# Shaping a nanobody against a Jannaschia ASCH domain

The target is an ASCH domain protein from the bacterium Jannaschia, and the sequence shown may be only one domain of it.

Target sequence: MTSLQEIVDANPEAETFRFGDDAARCDAILALVRSGRKTATCEAARHYGPRGDAWPEVGRRDVALDWDGTPALMVETVAVETRRWSEMDEAFVAAQGEFRDLAHWQKVYRPYFAATGGWSDDMKIMCETFRMVEDYAGKAP

The site spans a helix near the target's N-terminus, the loop that follows, and nearby loop, strand and helix surfaces. The binder is a nanobody, with three variable loops, CDR1 to CDR3, on a supporting framework.

Starting nanobody: EVQLVESGGGLVQAGESLRLSCAASGSLSGAYSVGWYRQPPGKQREGVAAIIGKDNIIYAESVKGRFAISKANAKNTVYLQMNSLRPEDTAVYYCKVDYTRIRYWGQGTQVTVSS

In silico complex, binder last:
Amino acid sequence: MTSLQEIVDANPEAETFRFGDDAARCDAILALVRSGRKTATCEAARHYGPRGDAWPEVGRRDVALDWDGTPALMVETVAVETRRWSEMDEAFVAAQGEFRDLAHWQKVYRPYFAATGGWSDDMKIMCETFRMVEDYAGKAP
Amino acid sequence: EVQLVESGGGLVQAGESLRLSCAASGSLSGAYSVGWYRQPPGKQREGVAAIIGKDNIIYAESVKGRFAISKANAKNTVYLQMNSLRPEDTAVYYCKVDYTRIRYWGQGTQVTVSS
């Protein structure tokens, strides 16, 4: 059995996070990562820095939690870049695994960014590629 | 939207205790997680303690058995009880509250532990 405390003890620099904004979305996104269909994520760059979250670094490992806070996956950052909204492309959107195409991604992310600090077509977006390095499924007591 | 204000820091001698408070301007009952981080002089910010999800409490190895995190939803306040303080606990301590879409950070409170 692998508890969150044990994982954090072994990985003191790891951050914990949750995919999605409800339990069903979280479960669906975790399944996409487990199947290899999702290898990328993004977030508004304004959330990172000395006054916010730590900027992702290649080789850093972080813990994705299920909705209830139980460890689900460990992921390792493989690449990080900054893109403007206008520079987002089909290849990165496909790697996120959640969207049919760029237009679908824009329809979902534009309201999200507007509601979480503002949207503009030149806003900077943290674009991270990752790989799953541990799957905690089936490791409960 | 939500403001976090830390208090309770100060200068103390090794072996003494402090209790930090983090007052939130919004409800903590909706928060996914609450936590304390610290930034020692010249070092990167590091996690100290967190309450994640329903009842998952974690501590950094360096503070286990000495620090205790708690929250009072009725007061919209997160606490960090810090016992048996050591000079290496000297840092600016920050509160973080994580809602599903937005994370908030406080401005920090200085804790200085003299040897």

Residues are numbered sequentially along each chain, not by an antibody scheme. All structures and binding outcomes here come from computer modelling rather than measurement. Each mutant is built from, and compared with, the best design so far, called the incumbent. Swaps are always in the nanobody.

## Where the three loops meet the target

Q: What does serine in place of Thr100, in CDR3, do?

A: It is predicted to be harmless, with no real gain, so the starting design remains the incumbent. Like threonine, serine hydrogen-bonds to the target's Arg18 and rests against its Asp21. The methyl group that distinguishes them seems dispensable.

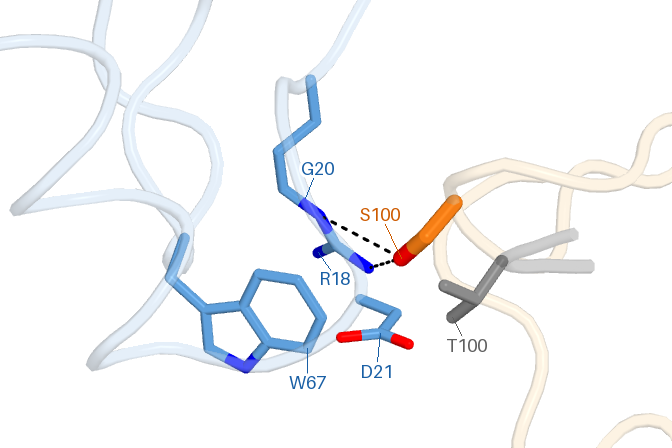
Serine in place of Thr100 near the target's Arg18, Gly20, Asp21 and Trp67, with the old side chain gray, the new one orange and target residues blue. Each close-up shows one of several predicted models, with close polar atoms joined by dashes; only those that persist from model to model count as bonds in the text.

Q: How does CDR2 take arginine in place of Ile58, together with threonine in place of Tyr59?

A: The pair is predicted to impair binding severely and is dropped. Ile58 nestles against Leu4, Gln5 and Val8 of the target's helix, while the backbone of Tyr59 hydrogen-bonds to that Gln5. The mutant has no reliable modelled pose. A charge on this largely greasy patch is a plausible cause, but the swaps cannot be separated.

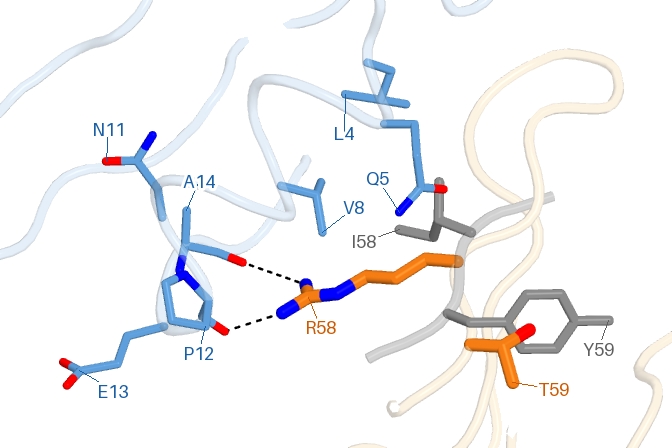
Arginine in place of Ile58 and threonine in place of Tyr59, near the target's Leu4, Gln5 and Val8.

Q: What about aspartate in place of Tyr32, in CDR1, with serine in place of Tyr59?

A: This mutant is predicted to be very harmful, and the incumbent stands. Tyr32 lies against the target's Arg18. Aspartate might seem a natural partner for arginine, yet no dependable binding arrangement emerges. Both swaps remove an aromatic ring, and either could be responsible.

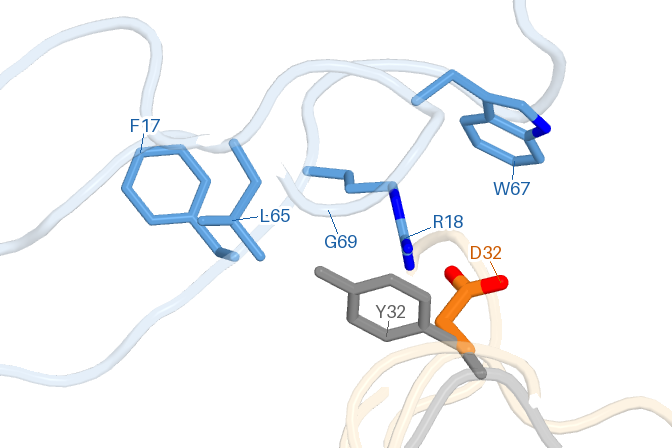
Aspartate in place of Tyr32, near the target's Phe17, Arg18 and Leu65.

Q: And glutamine in place of Arg101, in CDR3?

A: Glutamine is predicted to improve binding, and this mutant becomes the incumbent. Arginine forms a salt bridge with the target's Asp21 and leans on its Tyr112. Glutamine gives up the charge pairing but touches both residues and adds a backbone hydrogen bond with Tyr112. Elsewhere, the nanobody's Lys96 gains a salt bridge to the target's Glu15, while its Thr100 leaves Asp21. The shorter, neutral side chain may let the loop settle differently.

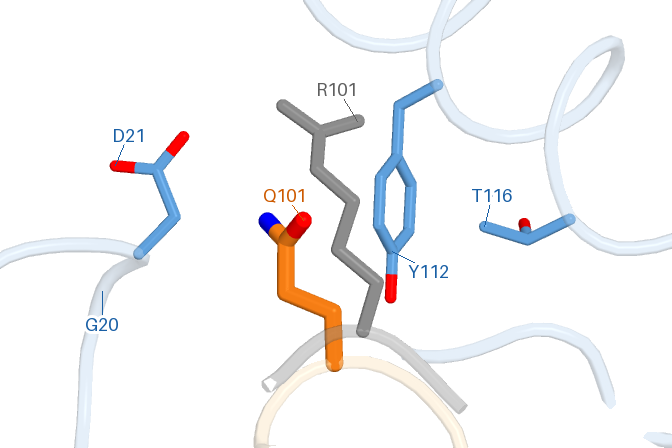
Glutamine in place of Arg101, near the target's Gly20, Asp21, Tyr112 and Thr116.

## CDR2 and the neighbouring loops

Q: What follows from threonine in place of Ile52, in CDR2?

A: The swap is predicted to impair binding and is set aside. Isoleucine sits against the target's Leu4 and Thr16, whereas threonine only grazes its Leu4 and Leu65. The nanobody's Ile102 gains contact with the target's Thr116, but that apparently cannot offset having a smaller, more polar residue among leucines.

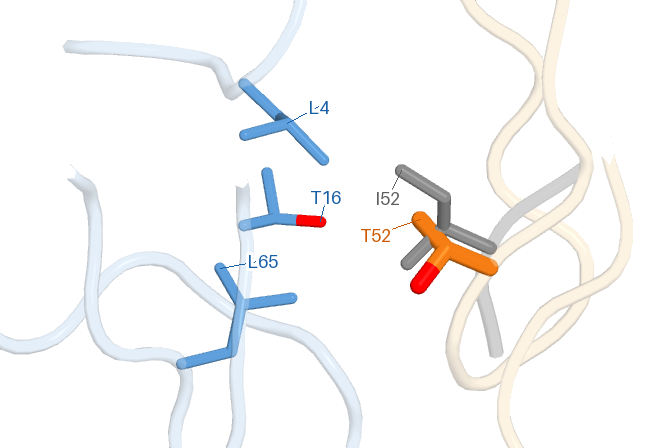
Threonine in place of Ile52, near the target's Leu4, Thr16 and Leu65.

Q: How does alanine in place of Ile57, in CDR2, fare alongside arginine in place of Lys96, in CDR3?

A: Together they are predicted to be harmful, so neither is kept. Position 57 only brushes the target's Gln5 either way, and arginine preserves the salt bridge to its Glu15. The differences lie around them: the nanobody's Tyr37, Asn56 and Thr100 lose hydrogen bonds to the target's Glu15, Gly69 and Arg18, respectively. Gains elsewhere, including a bond from the nanobody's Tyr32 to the Arg18 backbone, seem not to compensate. Keeping a charge does not guarantee keeping its surroundings.

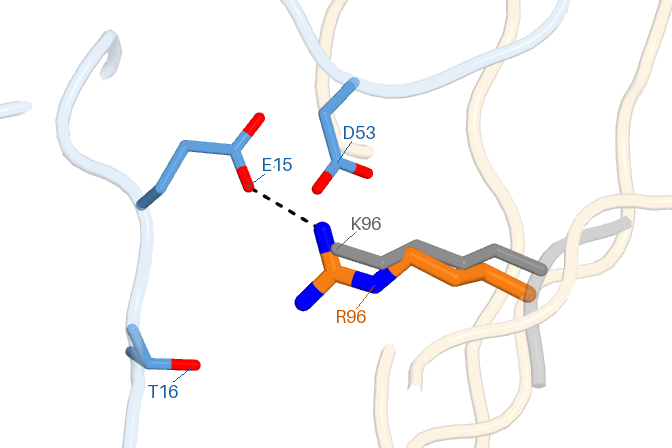
Arginine in place of Lys96, near the target's Glu15, Thr16 and Asp53.

Q: What happens with leucine in place of Tyr32 and arginine in place of Tyr59?

A: Binding is predicted to be impaired, leaving the incumbent unchanged. Leucine stays on the target's Arg18 but trades its Leu65 for Trp67. Arginine retains the backbone bond to the target's Gln5, which needs no particular side chain. Despite some new contacts, the nanobody loses Asn56's bond to the target's Gly69 and the links from Tyr37 and Lys96 to the target's Glu15. Neither swap can be singled out.

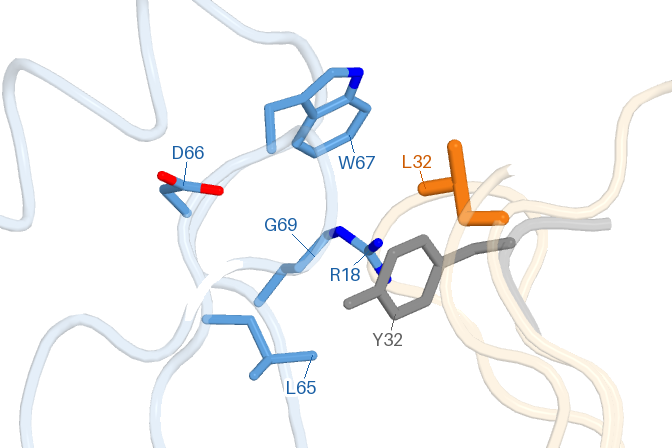
Leucine in place of Tyr32, near the target's Arg18, Leu65 and Trp67.

Q: What does asparagine in place of Ile52 do?

A: It is predicted to be very harmful and is discarded. Where isoleucine covers the target's Leu4 and Thr16, asparagine offers a polar amide, and the model finds no convincing pose. Taken with threonine, this suggests that position 52 needs hydrophobic bulk.

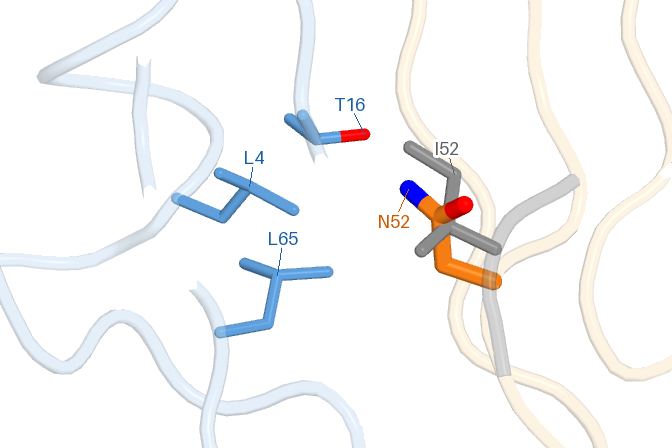
Asparagine in place of Ile52, near the target's Leu4, Thr16 and Leu65.

## CDR1 and the helix-facing surface

Q: How does proline in place of Tyr32 fare?

A: Proline is predicted to impair binding, so tyrosine stays. The tyrosine reaches the target's Arg18 and Leu65, while proline makes no lasting contact. The nanobody's Thr100 also loses its hydrogen bond to Arg18, though its Ile102 picks up the target's Thr116. Proline is probably too short, and may also constrain the loop.

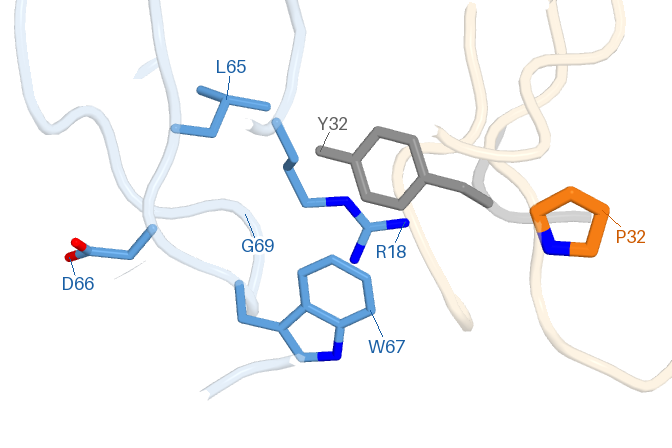
Proline in place of Tyr32, near the target's Arg18, Leu65 and Trp67.

Q: What comes of glycine in place of Ser33, in CDR1, with serine in place of Asp98, in CDR3?

A: The combination is predicted to be helpful and becomes the incumbent, retaining Gln101. Neither position touches the target consistently, before or after, so the effect looks indirect. The nanobody's Tyr32 now reaches the target's Phe17, and its Ile52 reaches Leu65. Meanwhile its Lys64, Thr100 and Gln101 lose packing against the target's Gln5, Trp67 and Asp21, respectively. Smaller side chains may let the loops seat better on hydrophobic surface, but neither swap alone can claim the credit.

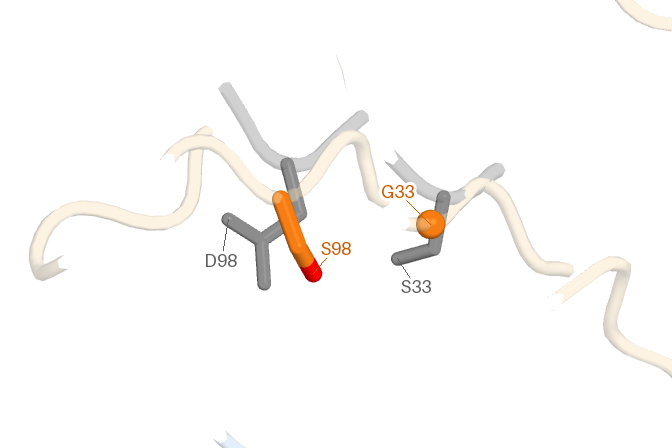
Glycine in place of Ser33 and serine in place of Asp98, with no target residue near enough to draw.

Q: And aspartate in place of Ile58, in CDR2?

A: A large impairment of binding is predicted, and isoleucine is retained. Its fit against the target's Leu4, Gln5 and Val8 gives way to no trustworthy pose at all. Burying a carboxylate on this helix face is probably costly, a reading consistent with the earlier mutant that put a positive charge here.

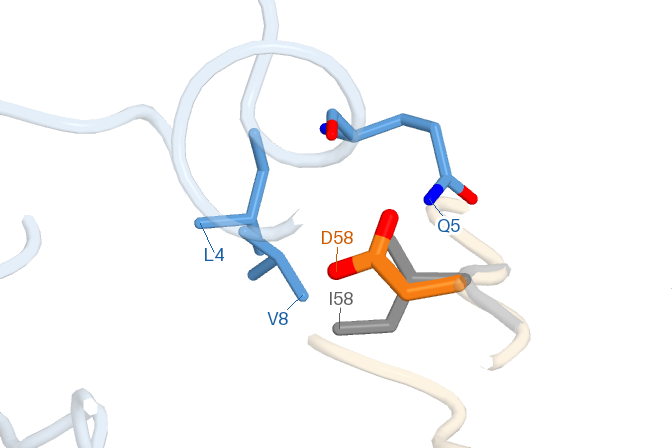
Aspartate in place of Ile58, laid onto the incumbent's pose near the target's Leu4, Gln5 and Val8.

Q: What is the effect of histidine in place of Tyr32?

A: Histidine is predicted to be very harmful and is not adopted. Tyrosine now spans the target's Phe17, Arg18 and Leu65, but the smaller, more polar ring holds only Arg18. The nanobody also loses contacts from Ile52, Tyr37 and Arg45 to the target's Leu65, Glu15 and Pro50, respectively. An aromatic ring alone seems insufficient.

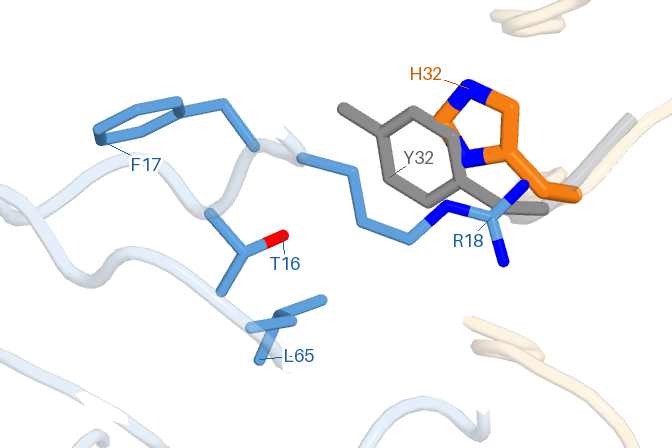
Histidine in place of Tyr32, near the target's Phe17, Arg18 and Leu65.

Q: What about alanine in place of Ser29, also in CDR1?

A: This swap is predicted to be harmless but no help, so the incumbent carries on. Neither residue has a persistent contact with the target, which probably explains why the hydroxyl is not missed.

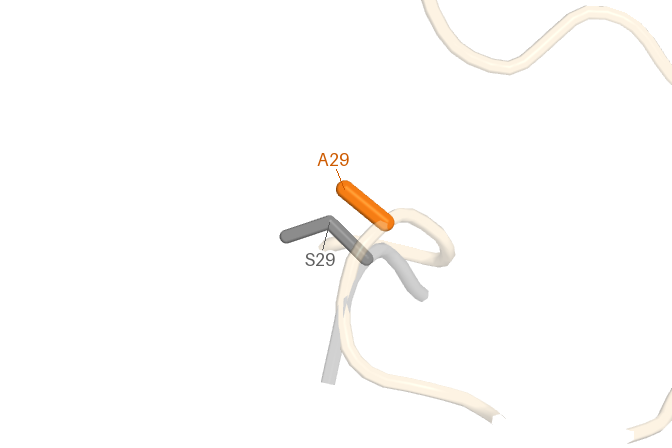
Alanine in place of Ser29, with no target residue near enough to draw.

Q: How does leucine in place of Tyr32 do on its own?

A: It is predicted to impair binding greatly and is left behind. Leucine touches the target's Arg18 and Trp67 and gains a backbone hydrogen bond with Arg18, but abandons Phe17 and Leu65. The nanobody's Ile52 comes off Leu65 too. Hydrophobicity apparently cannot replace the reach and flat shape of tyrosine.

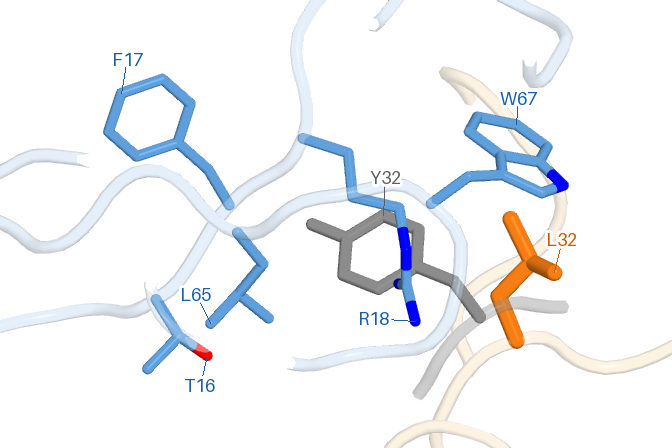
Leucine in place of Tyr32, near the target's Phe17, Arg18, Leu65 and Trp67.

## CDR3 and CDR1 along the target's loop

Q: What results from glycine in place of Thr100 with arginine in place of Gln101?

A: The pair is predicted to be harmless, without an advantage, and the incumbent holds. Threonine rests on the target's Gly20 and Asp21, while glycine merely skims its Arg18 and Gly20. Glutamine is only loosely engaged in this incumbent, and arginine restores the salt bridge to the target's Asp21 and the contact with its Tyr112. Loss and gain may cancel, or glutamine's earlier benefit may depend on its neighbours.

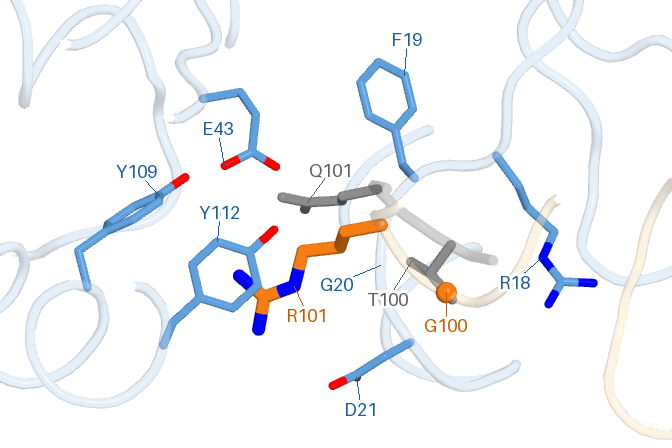
Glycine in place of Thr100 and arginine in place of Gln101, near the target's Arg18, Gly20, Asp21 and Tyr112.

Q: And phenylalanine in place of Tyr32?

A: Removing the hydroxyl is predicted to be harmful, so Tyr32 remains. Phenylalanine still meets the target's Phe17, Arg18 and Leu65, so its own contacts do not explain the result. The nanobody's Tyr37 and Ile52 lose packing on the target's Glu15 and Leu65, while its Lys64 regains Gln5, hinting at a subtle shift in seating.

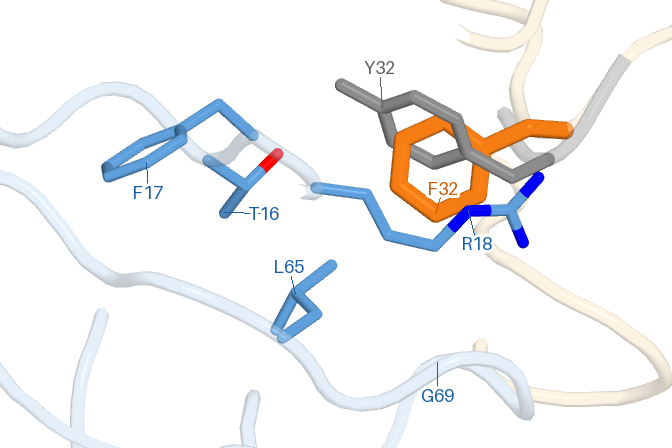
Phenylalanine in place of Tyr32, near the target's Phe17, Arg18 and Leu65.

Q: What does phenylalanine in place of Ile102, in CDR3, do?

A: The swap is predicted to impair binding and is not carried forward. Isoleucine touches the target's His47 and Thr116, but phenylalanine keeps only Thr116, although the nanobody's Thr100 gains the target's Trp67. A rigid ring may suit this spot less well than a compact, branched chain.

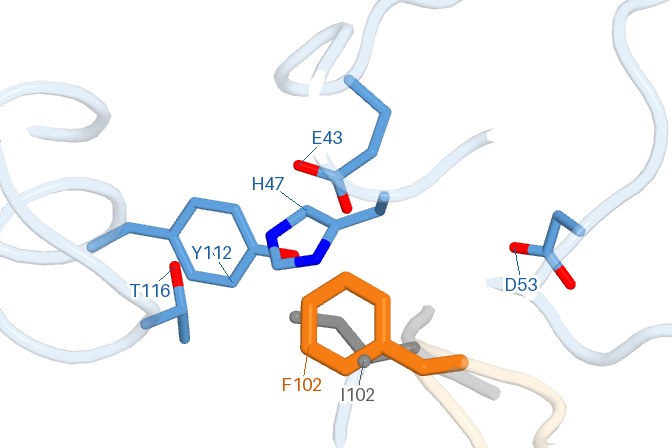
Phenylalanine in place of Ile102, near the target's His47, Tyr112 and Thr116.

## The interface as a whole

The best design has glycine in place of Ser33, serine in place of Asp98 and glutamine in place of Arg101. It is predicted to bind far better than the starting nanobody, with a confidently modelled interface.

Final nanobody: EVQLVESGGGLVQAGESLRLSCAASGSLSGAYGVGWYRQPPGKQREGVAAIIGKDNIIYAESVKGRFAISKANAKNTVYLQMNSLRPEDTAVYYCKVSYTQIRYWGQGTQVTVSS

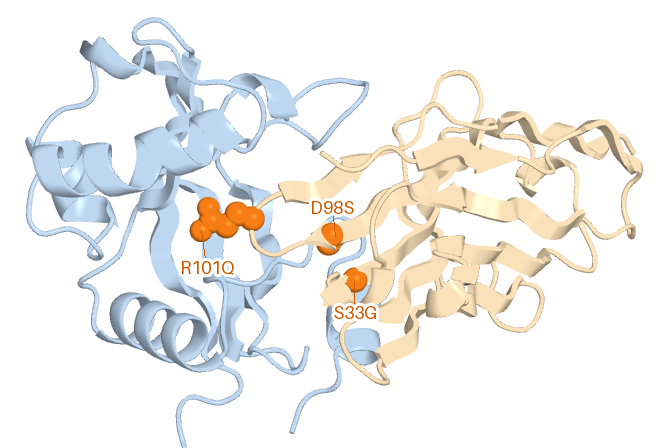
The final complex, with the target pale blue, the nanobody pale orange and side chains that differ from the start as orange spheres.

The predictions favor a well-fitted hydrophobic patch. The nanobody's Ile58 covers the target's Leu4, Gln5 and Val8, its Ile52 covers Leu4 and Leu65, and its Tyr32 lies across Phe17, Arg18 and Leu65. No replacement tried at these positions matches the original. In CDR3, isoleucine is preferred to phenylalanine at 102, against the target's His47 and Thr116.

Polar contacts surround this patch, though most are never tested alone. The nanobody's Tyr37 and Lys96 engage the target's Glu15, Lys64 pairs with its Asp9, and Arg103 and Trp105 hold its Asp53. The nanobody's Arg45 bonds to the target backbone at Pro50 and Gly52, and Asn56 does so at Gly69. The nanobody's Glu61 sits near the like-charged target Asp9, a possible weakness left unexplored.

On the nanobody, the predictions also favor glycine at 33 together with serine at 98, and glutamine at 101 in at least one setting, while 29 and 100 tolerate the small residues tried. They argue against charge at 58, polar residues at 52, giving up tyrosine at 32, and assuming that a salt bridge is worth more than a good overall fit.